A surface that mixes greasy patches, exposed backbone and acidic side chains sets a binder an awkward problem: it must cover the nonpolar parts without stripping water from polar groups that find no new partner. Such a site, built largely from loops and helices, lies on an ester cyclase from a Gammaproteobacteria bacterium. The binder is a nanobody, numbered sequentially along its chain rather than by an antibody scheme. All structures and outcomes here are computed, and none has been checked by experiment.

Target sequence: MYKSARPSLCRALLAAAWMLGMTATASAAEHRLEIARSYFEALHAGQWDRVRALTGPAFRFSDPTAEGHETVITRADDLETFLDYMQANRPDGDAEALVEDGFASGRHVTLLVRYRGRLDGEALGTEGGPRGFDVPGVTILTVVDGKVVHHLDYVDYETLQRQLSDPAAGSDPVP

Starting nanobody: EVQLVESGGGVVQPGGSLRLSCVASRIPYPIIIMAWYRQTPGNQRDWLATILILGDTNYADSVKGRFTVSRDNAKNTVYLQMNSLRPEDTALYYCRDQWTGYWGQGTLVTVSS

Predicted structure:
């Protein structure tokens, strides 16, 4: 009589272990998403020491959408090269980089991002006042052992140039 | 840190040509948006030409047809080709990174007999 409860207890223990494994996996994905979001926000806020704390060994950067344009880097093979680029290319005036959405799949985190800001229209060689830009991007971050080790960007540079060069863009409604 | 250095200034006769260079000193930083300006003593800097992210160009009416901006991103260099130079083109010429707001140091161009 006492042996008949073992199969039911085994099934309950296996079901609990399966459910615990599922919640641990989801929590790990949510944790990687938060690391990636924190990295992106720190990077674009110029919080360089925080970026260093969020990145791991053998960090790399790449941007395949910069290929063929040559006005932006396509690759940096280490973090300090990348941070030097980011610091050297901070825009003059109002600019922001925003995370609009994101999701994790394994060690990869995809961030749907938006870059918006204003540059002086005279400085761009166009008539009128400041030029607004508002372009989408995708950032894919590889997170290993709680650290970002690969940063991959996709940016709509064609839309950016069109917004900055359009003579009528200075008359667009201000949001 | 990125520094912009202009070169190629000098003395040239009216009707002559000169090519200015603007070099970013830190590699591998391509120049995203670059402009050329000039300044005479006692005056504001005048915008001359801009080259945008994907290579579109804009020119001030005073130099349109005579000046050409171009870039060589492998060398982190932007050029200003100046043709049909006139005495009133005599000025200190500056490059400016229009994205970051950084200025170069200037190179002097003198157009005289």
């Amino acid at each position: 009589m006492y042996k008949s409860a073992r199969p039911s207890l085994c099934r309950a223990l296996l079901a609990a272990a399966w459910m615990l494994g599922m919640t641990a996996t989801a929590s790990a994905a949510e944790h990687r998403l938060e690391i990636a979001r924190s990295y992106f926000e720190a990077l674009h806020a110029g919080q360089w020491d925080r970026v260093r704390a969020l990145t791991g060994p053998a960090f790399r950067f790449s941007d395949p959408t910069a290929e063929g344009h040559e006005t932006v880097i396509t690759r940096a093979d280490d973090l300090e090269t990348f941070l030097d680029y980011m610091q050297a290319n901070r825009p003059d005036g109002d600019a922001e980089a925003l995370v609009e959405d994101g999701f994790a799949s394994g060690r990869h985190v995809t961030l749907l991002v938006r870059y918006r800001g204003r540059l002086d229209g005279e400085a761009l060689g166009t008539e009128g006042g400041p030029r607004g830009f508002d372009v989408p991007g995708v950032t894919i971050l590889t997170v290993v052992d709680g650290k970002v080790v690969h940063h991959l960007d996709y940016v709509d540079y064609e839309t950016l140039q069109r917004q900055l060069s359009d003579p009528a863009a200075g008359s667009d409604p201000v949001p | 840190e990125v520094q912009l250095v202009e070169s190629g200034g000098g003395v040239v006769q009216p009707g002559g040509s000169l090519r200015l260079s603007c070099v970013a000193s830190r590699i591998p930083y391509p120049i995203i948006i670059m402009a050329w300006y000039r300044q005479t003593p006692g005056n504001q800097r005048d915008w001359l030409a801009t080259i945008l992210i994907l290579g579109d160009t804009n020119y001030a009416d005073s130099v349109k047809g005579r000046f050409t901006v171009s870039r060589d991103n492998a060398k982190n260099t932007v050029y200003l080709q100046m043709n049909s130079l006139r005495p009133e083109d005599t000025a200190l010429y500056y490059c400016r990174d229009q994205w970051t707001g950084y200025w170069g140091q200037g190179t002097l161009v003198t157009v005289s007999s």

At the start, the binder's CDR1 loop lies against target residues 70–73 and the helix bearing Y85. CDR2 meets the target helix around Q161, while CDR3 reaches target N89, D92 and A123. Each design is made from the running best and compared with it.

Q98→N is predicted to improve binding. In CDR3, both glutamine and asparagine rest on target A123 and hydrogen-bond to its backbone. The shorter side chain may make that bond with less flexibility to lose, but the contacts themselves do not explain the gain. This design becomes the running best.

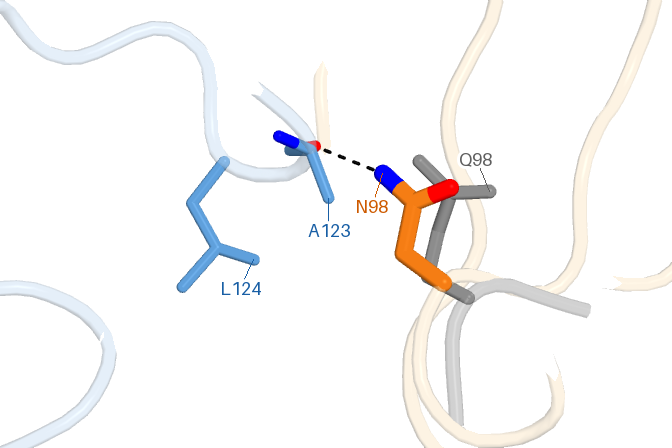
Q98→N beside target A123 and L124, with the old side chain gray, the new one orange and target residues blue. Only one of the repeated predictions is pictured each time, with dashes for its possible hydrogen bonds; some don't hold up in repeat predictions, and the text doesn't count them.

With I33→K, computed binding goes down sharply. This CDR1 isoleucine only grazes target L119, L124 and L164, yet the lysine variant cannot be placed reliably on the target. A charge among leucines probably pays heavily for losing its water. The running best keeps I33.

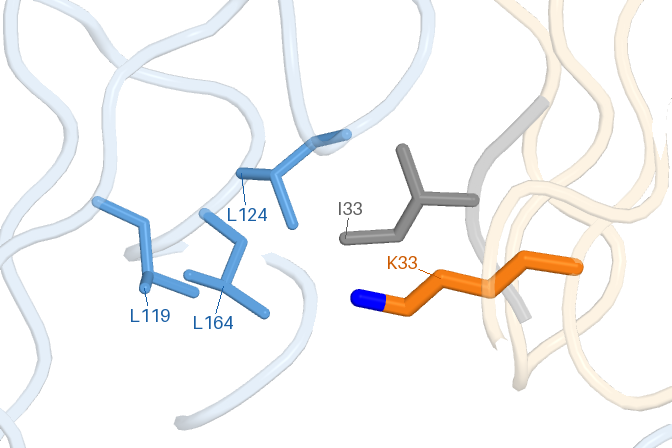
I33→K near target L119, L124 and L164.

I53→V/D56→F is predicted to be helpful, and both CDR2 mutations are carried forward. I53 lies on target L160 and makes a backbone hydrogen bond to T71, whereas valine sits against Y157. D56 hydrogen-bonds to target Q161; phenylalanine bonds to it through the backbone and lays its ring across Q161 and S165. Covering more of this helix may help, as may removing an acid from an acidic neighborhood, but neither mutation can be credited alone.

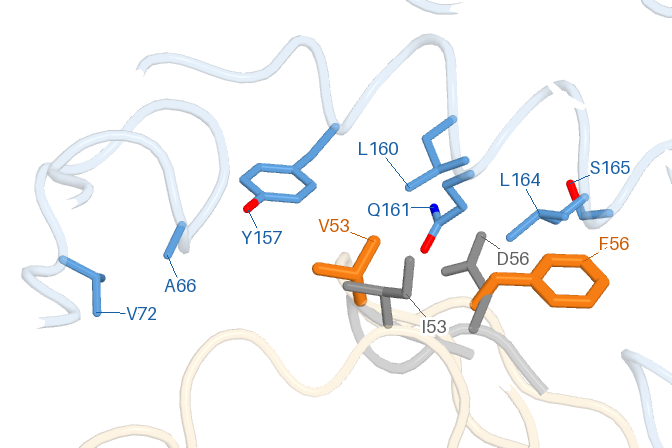
I53→V/D56→F with target residues including Y157, L160, Q161 and S165.

I33→V is predicted to impair binding severely. In the running best, isoleucine now touches target A123 and L164. Valine meets L124 instead, while binder T50 loses its contact with L124 and W47 loses target T126. Nonpolar character alone seems insufficient, and isoleucine's extra reach probably matters, so it stays.

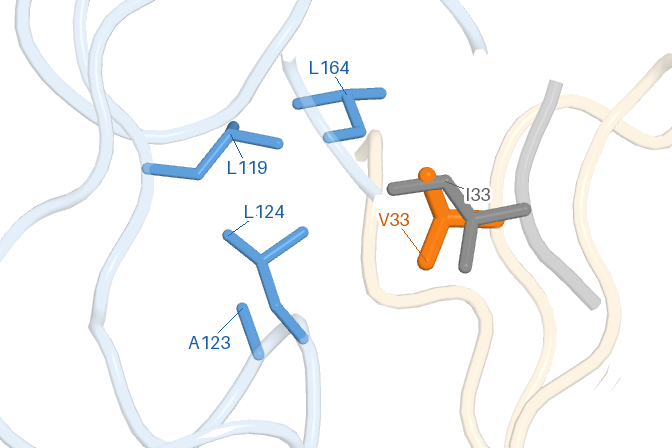
I33→V among target L119, A123, L124 and L164.

Computed binding falls far with I27→V/L52→G, and the pair is dropped. Binder I27 rests on target Y85, and L52 spans target L124, Q161, L164 and S165. The variant has no dependable bound arrangement. Removing the leucine side chain plausibly leaves a gap between loop and helix, though the shorter residue at 27 may share the blame.

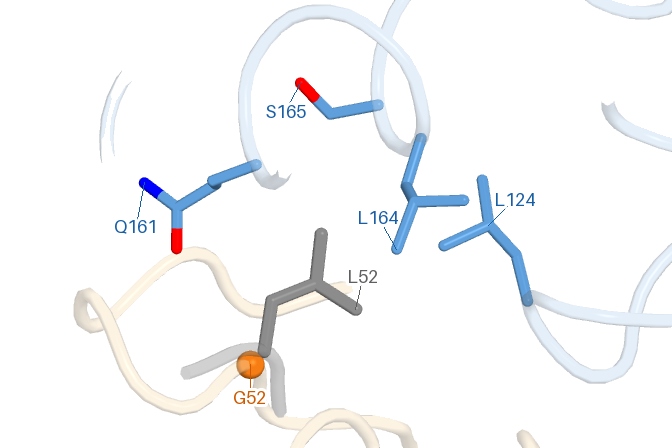
L52→G laid onto the earlier pose, with target L124, Q161, L164 and S165.

The reversion N98→Q is predicted to be harmful. Either residue touches target A123, but with glutamine, binder I33 loses A123, P30 loses target A66, and W47 loses its hydrogen bond to the target L124 backbone. The longer side chain may unsettle its neighbors. Asparagine is retained, having now been favored in both backgrounds.

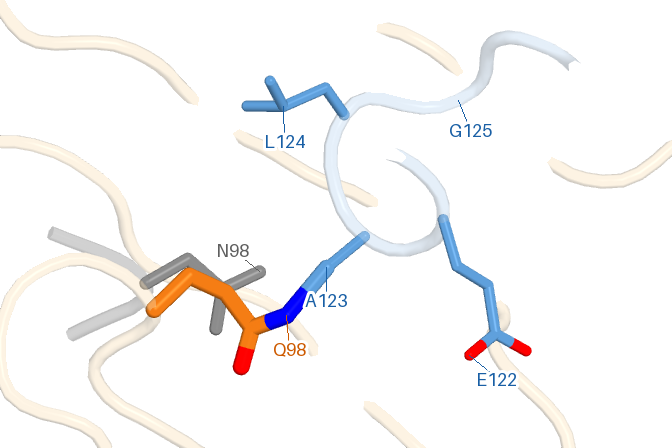
N98→Q beside target E122, A123, L124 and G125.

For I32→F, computed binding goes down steeply. The CDR1 isoleucine merely brushes target L160 and L164, and phenylalanine yields no trustworthy complex. Light contact need not mean spare room: the ring may crowd the helix or distort its own loop. I32 remains.

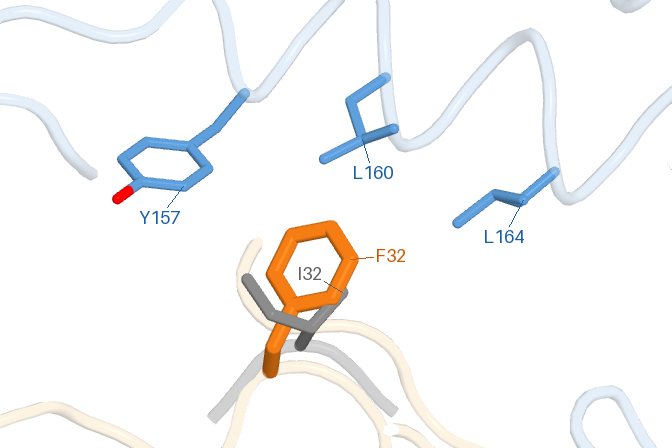
I32→F near target Y157, L160 and L164.

P30→S/W99→L is predicted to be very harmful and is not kept. Binder P30 lies against target A66 and Y157. W99, in CDR3, nestles among target N89, P91, L119, F133 and L160, hydrogen-bonding to the N89 backbone and pairing backbone to backbone with D92. The variant's position is uncertain, and losing either proline's rigidity or tryptophan's broad ring could be responsible.

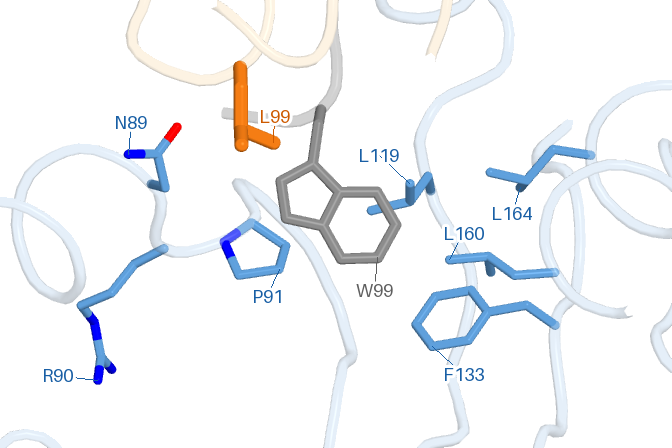
W99→L with target residues including N89, P91, L119 and F133.

I33→Y/V53→T is predicted to impair binding greatly, leaving the running best unchanged. Binder I33 contacts target A123 and L164, and V53 contacts Y157; with the replacements, no reliable complex emerges. Both put a hydroxyl into a nonpolar contact, and tyrosine adds bulk, but their effects cannot be separated.

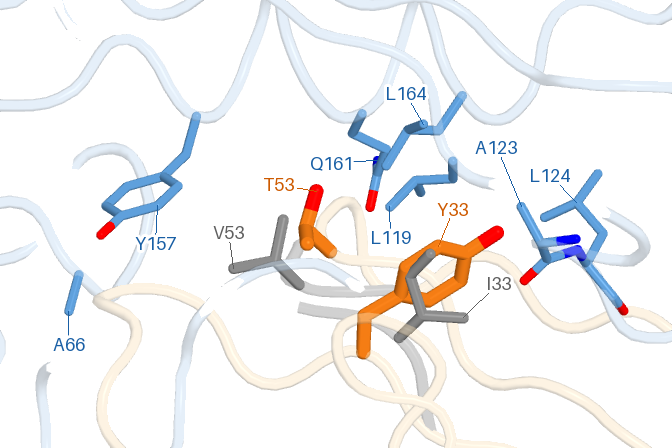
I33→Y/V53→T laid onto the earlier pose, with target residues including A123, Y157 and L164.

Under I33→K/N98→E, computed binding drops a long way, and neither mutation is adopted. Both original residues touch target A123, and the charged variant finds no convincing placement. Lysine at 33 was already damaging alone, so this design says little about glutamate at 98, except that it offers no rescue.

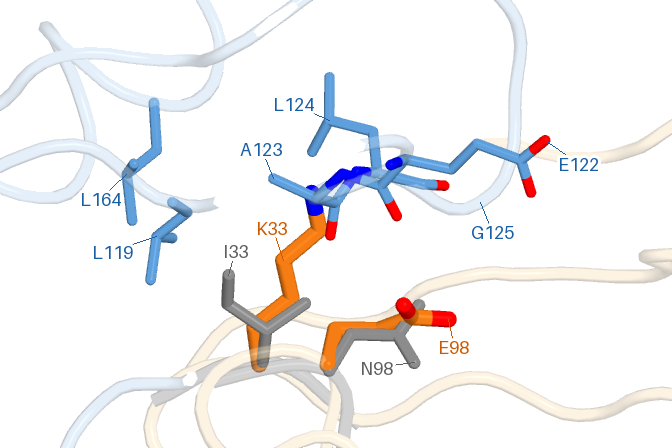
I33→K/N98→E laid onto the earlier pose, with target residues including E122, A123, L124 and L164.

Computed binding goes up with Y29→S, which joins the running best. By this stage the CDR1 tyrosine only skims target E67, T74 and Y85, and serine just grazes N89. Some contacts elsewhere disappear, including binder P30 with target A66, so the contacts do not account for the improvement. Shedding an underused ring may let the loop settle more comfortably.

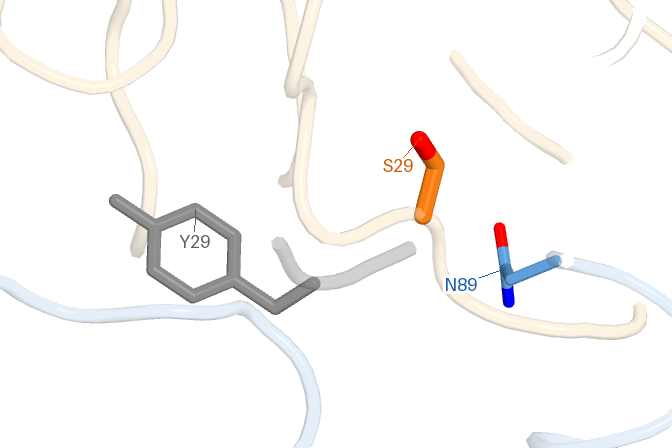
Y29→S near target N89, with the old binder laid onto the new pose.

N98→D is predicted to be strongly harmful. Asparagine now hydrogen-bonds to the backbone of target E122 and rests on A123, while the aspartate variant lacks a credible bound position. The two side chains have nearly the same shape, which points to chemistry: aspartate cannot donate a hydrogen bond and brings negative charge close to a glutamate. N98 stays.

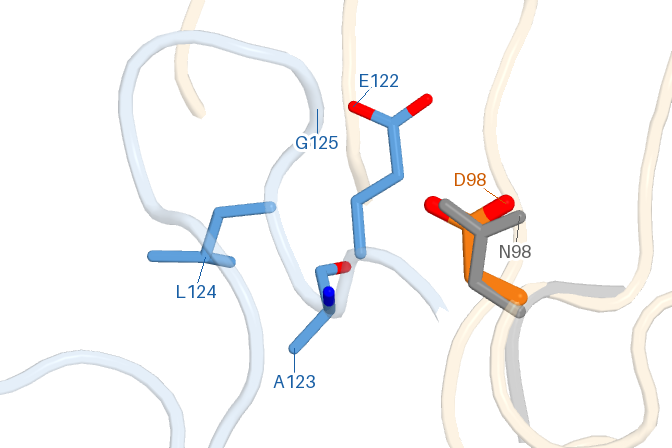
N98→D laid onto the earlier pose, beside target E122, A123, L124 and G125.

V53→S sends computed binding far down and is discarded. Serine trades valine's contact with target Y157 for hydrogen bonds to Q161. Meanwhile binder L54 loses Y157, and G55 and F56 lose their backbone bonds to Q161. Even a new salt bridge from binder R96 to target D92 does not compensate. A nonpolar residue at 53 probably holds CDR2 in register along the helix.

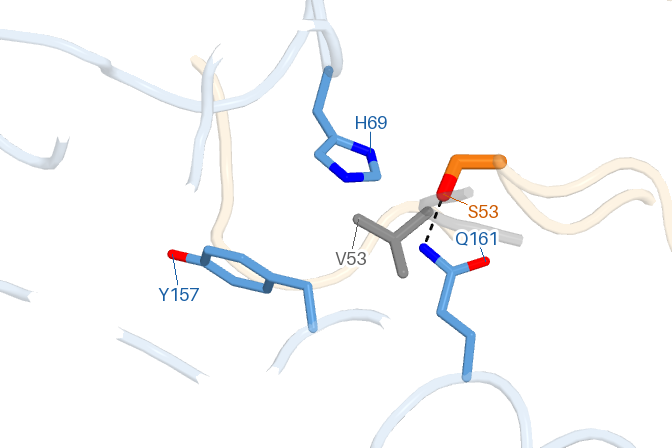
V53→S with target H69, Y157 and Q161.

P28→E/G55→R is predicted to impair binding badly, so both are left behind. Binder P28 touches target V72 and makes a backbone hydrogen bond to N89, and G55 makes one to Q161. The variant cannot be positioned with confidence. Proline and glycine have unusual backbone preferences, so either replacement might bend a loop away from its partner.

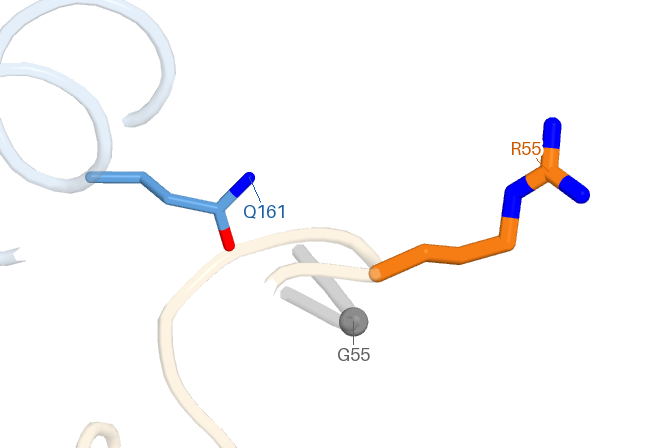
G55→R laid onto the earlier pose, beside target Q161.

With R96→D/G101→Y, the predicted harm is large, and the running best stands. Binder R96 sits at the fringe of target D92 and E122, and G101 is just within reach of D92. No reliable arrangement is found for the variant. Aspartate could repel those acids, or tyrosine could crowd CDR3; the paired change cannot tell us which.

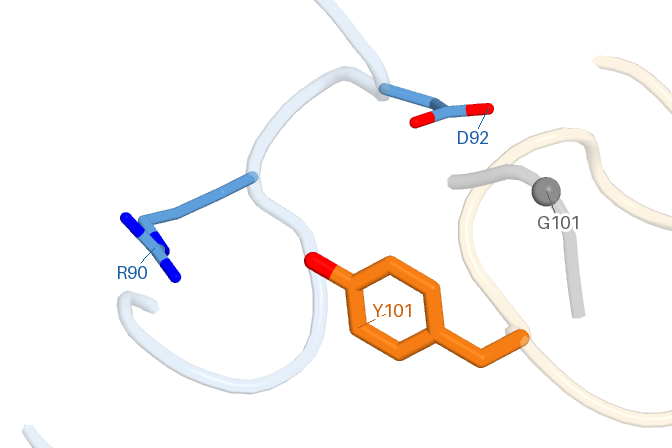
G101→Y laid onto the earlier pose, near target R90 and D92.

N98→G is predicted to be harmless, with computed binding about level. Glycine gives up the hydrogen bond to target E122 and scarcely reaches A123. However, binder A35 and T50 pick up contacts with A123, and R96 forms a salt bridge with target D120. These may offset the loss, suggesting that asparagine's bond is dispensable. With no clear gain, the running best keeps N98.

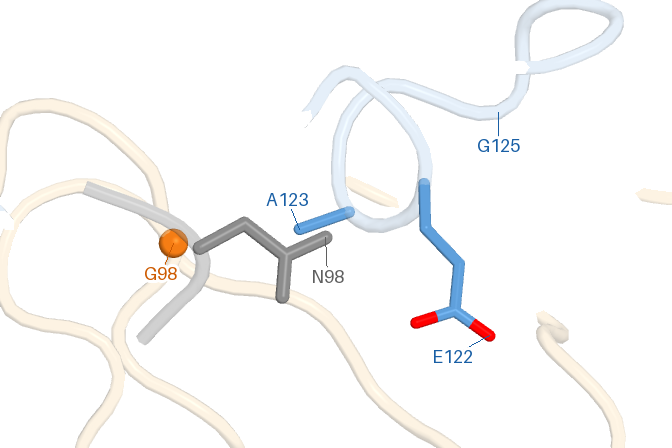
N98→G beside target E122, A123 and G125.

W99→L on its own is predicted to be highly harmful and is not carried forward. Tryptophan fits against target P91, L119 and F133 and bonds to the backbones of N89 and D92, whereas the leucine variant has no secure placement. Leucine is nonpolar but lacks both the broad ring and its hydrogen-bond donor. This mutation could by itself explain the earlier loss with P30→S, whose own effect remains unknown.

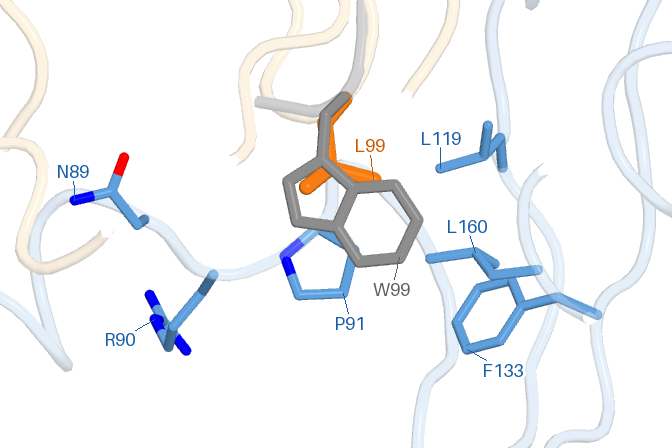
W99→L laid onto the earlier pose, with target residues including N89, P91, L119 and F133.

The best design overall carries Y29→S/I53→V/D56→F/Q98→N. Its predicted binding is far better than that of the start, and its interface is modelled with confidence.

Its sequence is: EVQLVESGGGVVQPGGSLRLSCVASRIPSPIIIMAWYRQTPGNQRDWLATILVLGFTNYADSVKGRFTVSRDNAKNTVYLQMNSLRPEDTALYYCRDNWTGYWGQGTLVTVSS

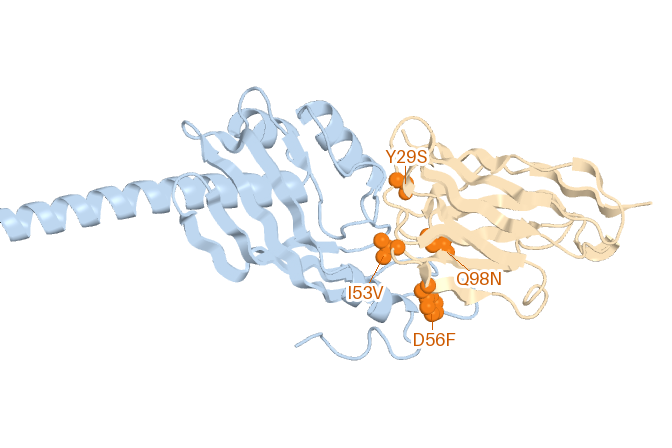
The whole final complex, with the target pale blue, the binder pale orange and side chains that differ from the start as orange spheres.

For this target, the predictions favor closely fitted nonpolar side chains backed by hydrogen bonds involving the backbone. The clearest preferences are tryptophan at binder 99 against target P91, L119 and F133, isoleucine at 33 between target A123 and L164, and a branched nonpolar residue at 53 beside target Y157. They also favor isoleucine over phenylalanine at 32. Along the target's Q161 helix, the favored CDR2 presents L52, L54 and F56 and bonds through the backbone of residues 54–56, although L54 is never varied and the evidence for 52, 55 and 56 comes only from paired mutations.

Binder position 98 is best served by a small, uncharged residue, asparagine or glycine, and position 29 by serine rather than tyrosine. The predictions argue against charge or a shorter side chain at 33, serine at 53, an acid at 98 and a smaller aliphatic residue at 99. More tentatively, they favor leaving the binder's P28, G55, R96 and G101 as they are.